Target, adapter protein MecA 1/2 from Alteribacillus: MEMYTWPEDRLQVYLDTQELKRYGLDPRNGLVHRERAEAFFVSLLWMASNHFQVQENAQLDVEFNEGEAGDIFLLVHFYDEHGNQMPLFCETSQNEEVLLFRFATKENLGAFALRAAEYDLKGGTLLYWYPYDYLLFTCSEMTQQYLLTALLEEYGEKTYIDPGCVQKRGKVINVRSALQYLASPE

Starting design, a 65-residue minibinder: MILAEEELEGGIRLTVYYDPEDKRYRISLRSDNGRKVTVIIPEDISPPLLPLALFFMMVFIRNRR

Predicted complex (target, then binder):
């Protein structure tokens, strides 16, 4: 089980099928061992609540998202009893901002890459997670941040999915040279 | 659009709502003490995962005093 912070004080939780089965959960058969599943969910809730300043009577919203292999990822929100969103407990050690964009079609990705090549933009990490292609840029890769962001917004869609989830679940195609790779006529 | 509202054992109220814009179900449990859990799931979720999501929300509502 992996937990990632997400914009707007959400917590992303990733569960692969091996972890699900270990705790009595089967994507094909549901609850296989009720007592193990209960213990697992109690532990999950306890760990998730430690990422927030949770008070008694908190309200919980959970988005379930299913992967292709039967793995799941959750977006977890806690709210106080009045419905106000509780912030994630954050230390000041968050040190790297990233841009993650997805592209609906390979045509859009290709068009972006051609425009980026006209401006000699370089870098980025290219990932594929069905059905989208993703481009990830770190702060150190954003030497022309306004131009890069404008082009990304013209051809793709900013996404708030945790980059760690895309990297683990998807296929990494190119690391830190995606724009150079996409500009190659192969 | 509200699809179901039922009162369950122990003063727990179930509401099932479908959001046609997002194509998602929102399933909520509210207890007598004011605690609430909502699960948001896509309309095309694999059938075995629905009972799992419901079990998860029951664990939350039952194990908080």
């Amino acid at each position: 089980m992996e937990m990632y912070t997400w914009p707007e004080d959400r917590l992303q939780v990733y569960l692969d099928t091996q972890e699900l089965k270990r705790y009595g959960l089967d994507p094909r058969n549901g609850l296989v061992h009720r007592e193990r599943a209960e213990a697992f969910f109690v532990s999950l809730l306890w760990m998730a609540s430690n990422h927030f300043q949770v008070q008694e009577n908190a309200q919980l919203d959970v988005e379930f998202n299913e992967g292709e292999a039967g793995d799941i990822f959750l977006l977890v929100h806690f709210y106080d009893e009045h419905g106000n969103q509780m912030p994630l407990f954050c230390e000041t050690s968050q040190n790297e901002e990233v841009l993650l964009f997805r592209f609906a079609t390979k045509e859009n990705l290709g068009a972006f890459a051609l425009r980026a090549a006209e401006y000699d933009l370089k870098g980025g990490t290219l990932l594929y997670w069905y059905p989208y292609d993703y481009l990830l840029f770190t702060c150190s890769e954003m030497t022309q941040q306004y131009l890069l962001t404008a082009l990304l917004e013209e051809y793709g869609e900013k996404t708030y999915i945790d980059p760690g989830c895309v990297q683990k679940r998807g296929k990494v195609i190119n690391v830190r040279s995606a724009l150079q790779y996409l500009a190659s006529p192969e | 659009m509200i699809l179901a509202e039922e009162e369950l054992e122990g003063g727990i109220r179930l509401t099932v709502y479908y959001d046609p814009e997002d194509k998602r179900y929102r399933i909520s449990l509210r207890s007598d003490n004011g605690r609430k859990v909502t699960v948001i799931i896509p309309e095309d979720i694999s059938p075995p995962l629905l009972p799992l999501a419901l079990f998860f929300m029951m664990v939350f509502i039952r194990n908080r005093r």

The site combined an exposed strand edge with a hydrophobic surface beside it. The binder's fourth strand paired with target L60, V62 and F64, while its helix lay across target F41, L45 and F64 and reached the target loop around P27. All structures and outcomes here came from computation, and none was checked in an experiment. Each variant was built on, and compared with, the best design so far, called the reference.

The first variant combined L52R with N63D, R64L and R65K in the binder's tail. Helix residue L52 had rested against target L25 and F41, while the tail made little contact. The variant was far less likely to bind, by the model, and no reliable complex emerged. A charge among hydrophobic side chains was the likeliest cause, though the tail changed too.

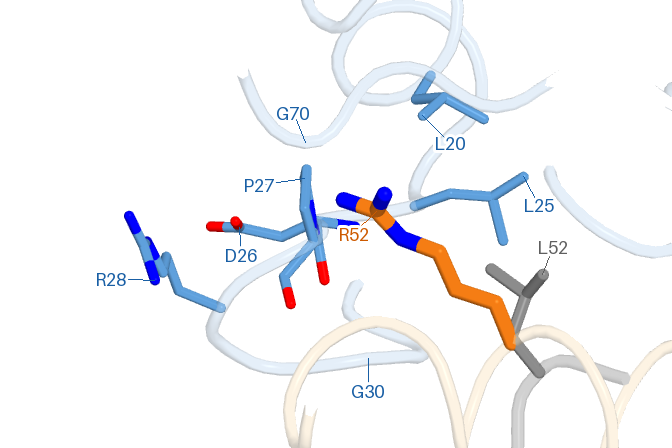
L52R laid onto the reference pose near target L25, P27 and G30, with the old side chain gray, the new one orange and target residues blue. Throughout, dashed lines are the polar contacts of just the one model drawn; the discussion ignores those that don't recur across predictions.

V37N, T38V and L49Y came next. On the binder strand, V37 had touched target L60 and T38 had paired with target L60 and V62; helix residue L49 had met target E66 and I72. This variant ranked lower. The tyrosine added contacts with target L20, P27 and G70, but binder K36 lost its backbone hydrogen bond to target L60. Frayed strand pairing may have outweighed the gains.

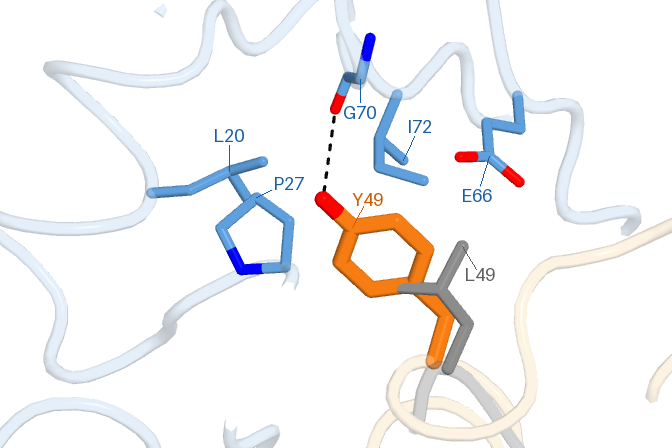
L49Y among target L20, P27, E66, G70 and I72.

L52I alone reshaped the side chain facing target L25 and F41. It was predicted to bind more tightly and became the reference. Isoleucine kept target L25 and traded F41 for G30, so its branching perhaps fitted the target loop better.

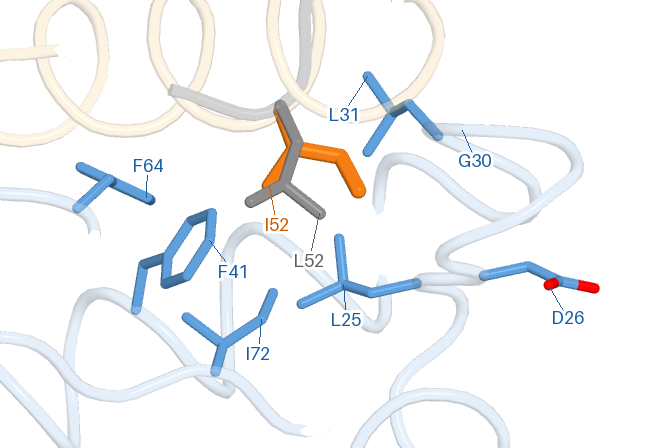
L52I with target L25, G30, L31 and F41.

Another variant carried V37I, P48Y, N63I and R64K. Binder V37 had touched target L60, P48 had lain along target P27, R28 and N29, N63 had grazed target V42, and R64 had no regular partner. The ranking hardly moved, and the reference stayed. Binder positions 37 and 48 kept their partners, while I63 settled against target V42 and binder F56 lost target L60, possibly an even trade.

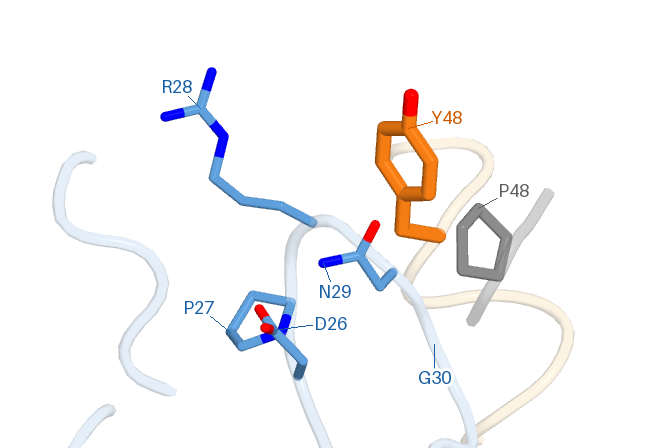
P48Y beside the target loop from D26 to G30.

N33H, I41L, L49K and F60K were tried together. Binder N33 had brushed target N57, I41 had met target F64, L49 had touched target E66 and I72, and F60 had covered target L45 and L60. The result ranked far lower, with no dependable docking. Both lysines replaced hydrophobic anchors, and the cost of burying their charges was a plausible explanation.

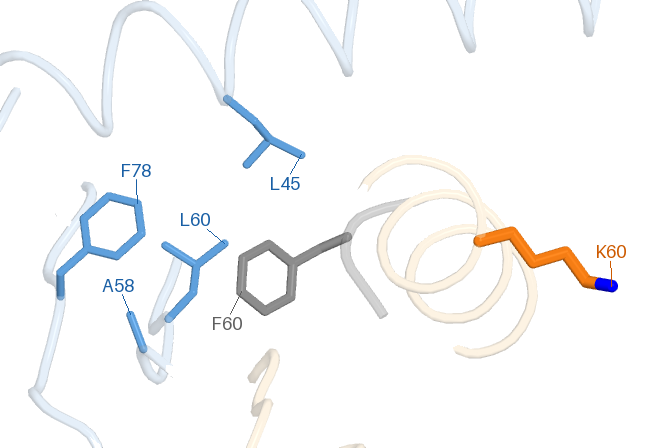
F60K overlaid on the reference pose, with target L45, A58, L60 and F78.

L49I, F56Y and R64M followed. Binder L49 had contacted target E66 and I72, F56 had sat among target F41, L44, L45, L60, V62 and F64, and R64 had been free. The set was predicted to destabilize the complex greatly. Binder Y56 no longer reached target L44 or L60, and I49 exchanged target E66 for P27. A hydroxyl in so oily a pocket may have been costly, but its effect was not isolated.

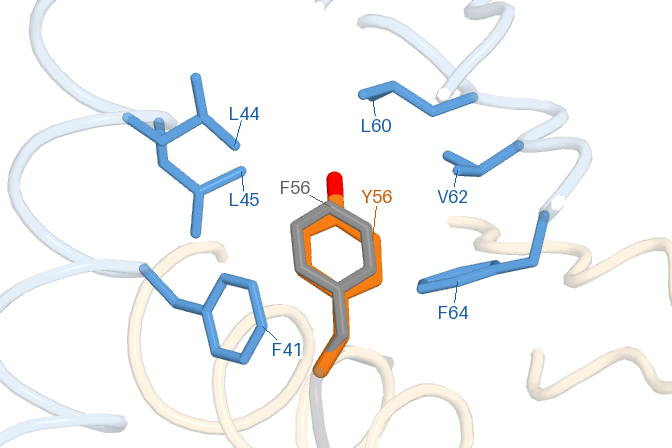
F56Y among target F41, L44, L45, L60, V62 and F64.

The single replacement F60L removed the ring lying on target L45 and L60. Predicted binding was weaker. Leucine still touched both, but binder F56 lost them and V37 lost target L60, despite new contacts elsewhere. The larger ring probably supported the packing around it.

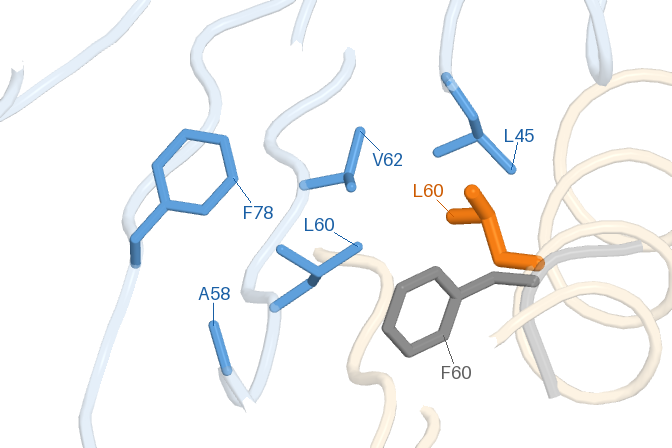
F60L with target L45, A58, L60, V62 and F78.

L49E, also alone, changed the leucine next to target E66 and I72. By the model, binding became far less likely, and the binder could not be placed with confidence. A carboxylate there would presumably repel target E66 and give up water to sit against nonpolar I72.

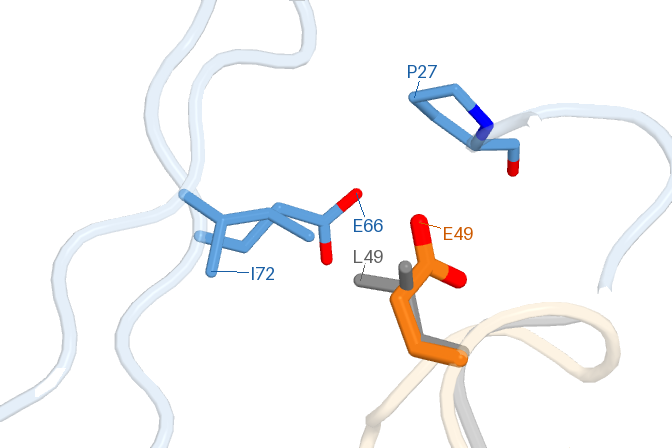
L49E superimposed on the reference pose, near target P27, E66 and I72.

Next came K36R, I52Y, F60Y and R65N. Binder K36 had touched target Q59 and paired with target L60, I52 had met target L25 and G30, F60 had covered target L45 and L60, and R65 had no lasting contact. The variant ranked higher, and all four replacements were carried forward. R36 added a salt bridge to target D61 and hydrogen bonds to target Q59 and the L60 backbone. Y52 spread over target L25, L31, A37 and F41 and bonded to the backbone of target Y23. Y60 kept its packing and bonded to the backbone of target A58. Adding polar bonds while retaining hydrophobic contact likely helped, though no one replacement could be credited.

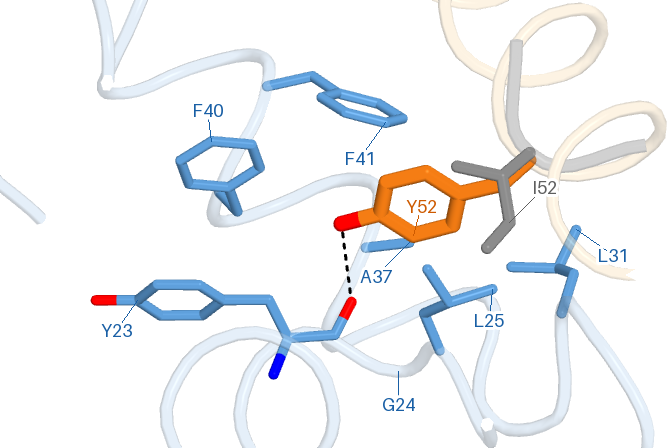
I52Y with target Y23, L25, L31, A37 and F41.

S46P altered the binder loop before the helix, where serine had hydrogen-bonded to target E66 through both backbone and side chain. The replacement was predicted to destabilize the complex. Proline merely leaned on target E66, and binder I41 and L49 lost target F64 and E66, respectively. Proline has neither an amide hydrogen nor a hydroxyl to donate, which probably explained the loss.

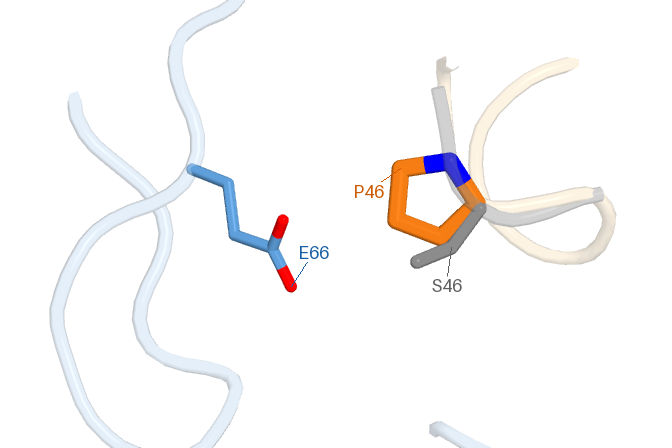
S46P beside target E66.

N63M changed a tail residue that had only skimmed target L45. Predicted binding was essentially unchanged, and the replacement was not kept. Methionine did settle on target L45, but contact at this fringe of the interface seemed to count for little.

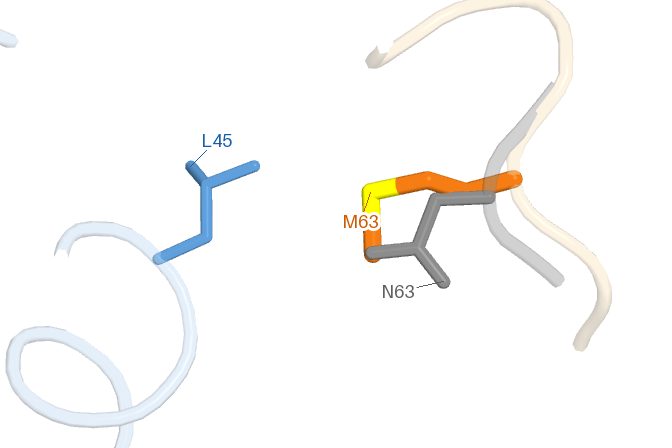
N63M beside target L45.

R24Q, P42F and A53G were then combined. Binder R24, on the third strand, had formed a salt bridge with target E63 and a hydrogen bond with target N65; P42 had grazed target F64, and A53 had rested on it. This variant was much less likely to bind, by the model, and gave no trustworthy arrangement. The lost charge pair, crowding by phenylalanine or a helix loosened by glycine could each have contributed.

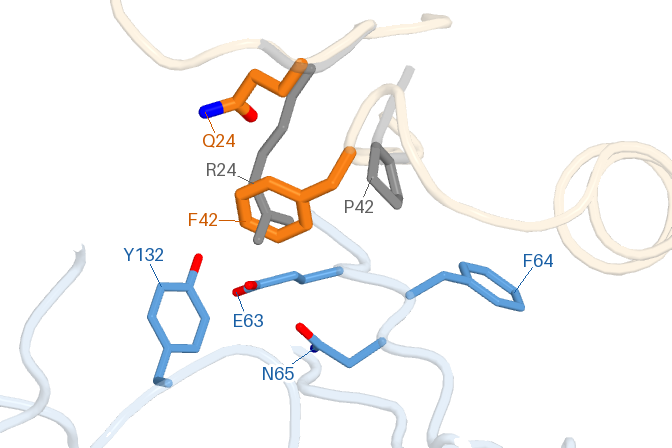
P42F and R24Q with target E63, F64, N65 and Y132.

V37I, P48G and Y52I made up the next variant. Binder V37 had been in faint contact with target L60, P48 had lain on target P27 and R28, and Y52 had reached target Y23, L25, L31, A37 and F41. The combination was predicted to stabilize the complex and became the reference. G48 formed backbone hydrogen bonds with target P27 and R28, and binder L49 gained one with P27. I52 fitted against target L25, G30 and L31, and I37 against target L60. Removing proline freed an amide hydrogen at the start of the helix, plausibly letting the target loop cap it, although P48G was never tried alone.

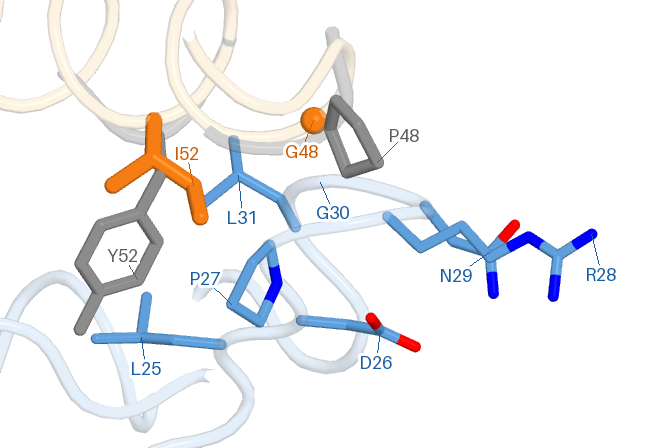
Y52I and P48G along the target loop from L25 to L31.

R26E, V39M, I52V and F56I were applied together. Binder R26 had no stable partner, V39 had touched target F64, I52 had met target L25, G30 and L31, and F56 by now sat among target L25, F40, F41 and F64. The variant ranked lower. M39 added target V62, but V52 retained only target L25 and I56 only target F41. The smaller helix side chains probably left the hydrophobic surface underfilled.

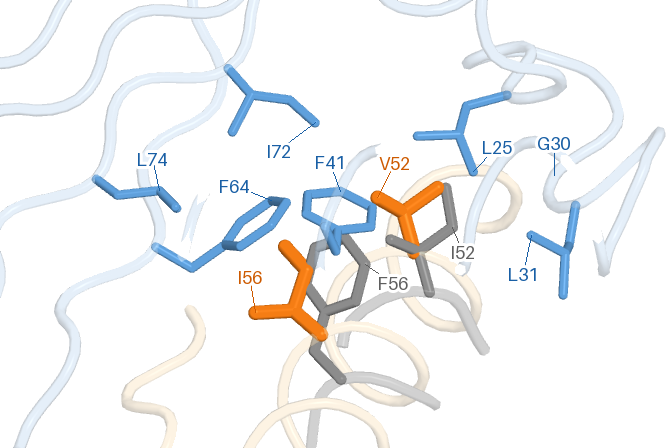
F56I and I52V with target L25, G30, L31, F41 and F64.

Another set was R26S, R36Q, I37V and P47I. Binder R36 had engaged target Q59, L60 and D61, and I37 had touched target L60; P47 had brushed target P27 and R28, and R26 had stayed clear. Weaker binding was predicted. Q36 preserved the strand pairing but lost the salt bridge to target D61 and the hydrogen bond to target Q59, a reasonable suspect. Binder R24 and G48 also lost their bonds to target N65 and R28, respectively.

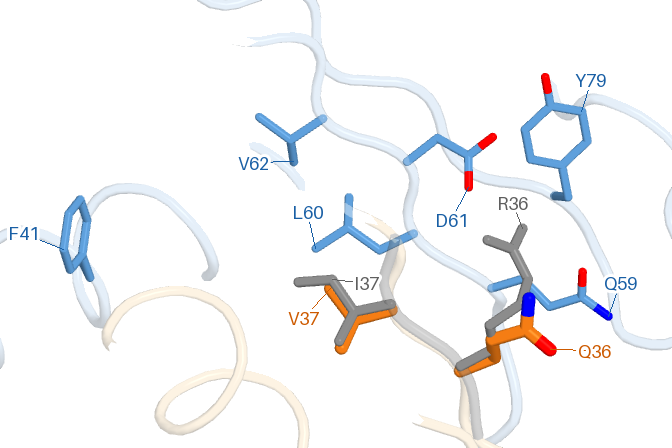
R36Q and I37V with target Q59, L60, D61 and V62.

T38S, S46P and R64P were also tried. Binder T38 had paired with target L60 and V62, S46 had touched target P27 and bonded to target E66, and R64 had made no persistent contact. The model rated this variant less likely to bind. S38 maintained the pairing, whereas P46 again gave up the hydrogen bonds to target E66. Since S46P had ranked lower by itself, it was the probable cause.

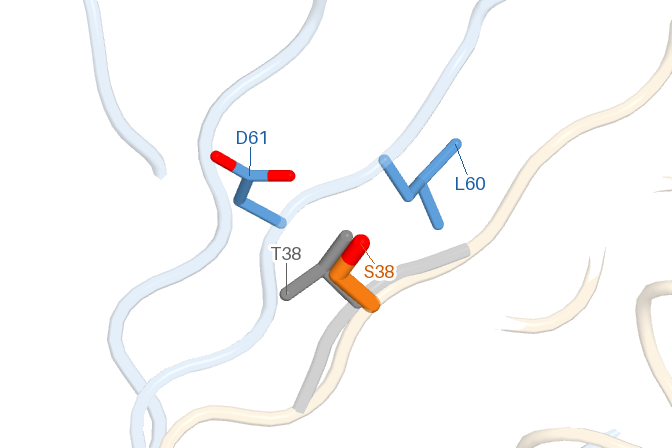
T38S with target L60 and D61.

A further variant held I37V, L49M, P51A and F56N. Binder I37 had touched target L60, L49 had met target P27, E66 and I72, P51 had skimmed target L31, and F56 had contacted target L25, F40, F41 and F64. It ranked lower. M49 kept leucine's partners, but N56 reached only target F41 and F64. A small polar residue likely suited that pocket poorly, in line with the other variants that gave up binder F56.

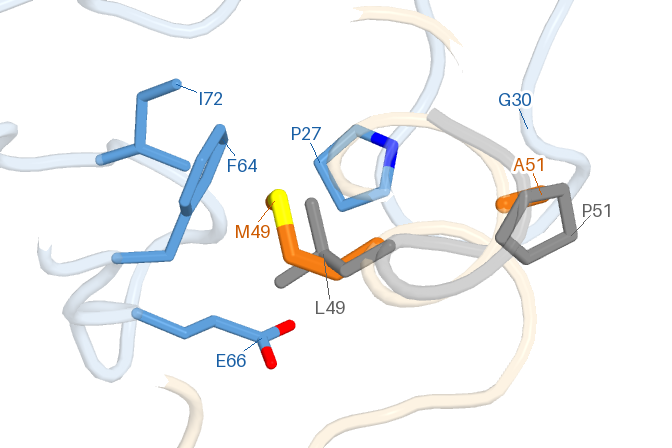
L49M and P51A with target P27, G30, F64, E66 and I72.

The best design overall was the reference produced by V37I, P48G and Y52I. It differed from the start by K36R, V37I, P48G, L52I, F60Y and R65N, ranked far higher, and had a confidently predicted interface.

Its sequence: MILAEEELEGGIRLTVYYDPEDKRYRISLRSDNGRRITVIIPEDISPGLLPIALFFMMVYIRNRN

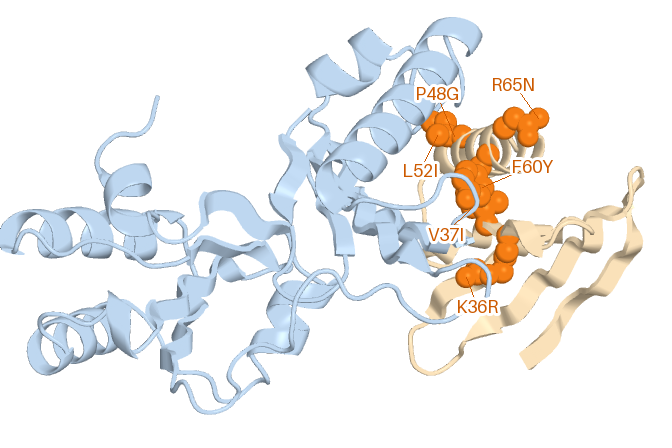
The whole final complex, with the target pale blue, the binder pale orange and side chains that differ from the start as orange spheres.

Taken together, the predictions favored a binder strand, positions 36 to 40, paired with target L60 to F64, with hydrophobic side chains at binder 37 and 39. Arginines at binder 36 and 24 matched target D61 and E63, and serine at binder 46 supplied hydrogen bonds to target E66. On the binder helix they favored leucine at 49, isoleucine over leucine at 52, phenylalanine at 56 and an aromatic ring at 60, where tyrosine could also reach the target backbone. Tyrosine at 52 and glycine at 48 each appeared in a higher-ranking variant, but only alongside other replacements. Binder F55 and V59 covered the target helix around E38 and were never varied.

The clearest things to avoid, by the model, were glutamate at binder 49, proline at 46 and shrinking 60 to leucine. Combined replacements also argued against positive charge at 49, 52 or 60 and against smaller or more polar residues at 56. Extra hydrophobic contact from the tail at 63 brought no predicted benefit.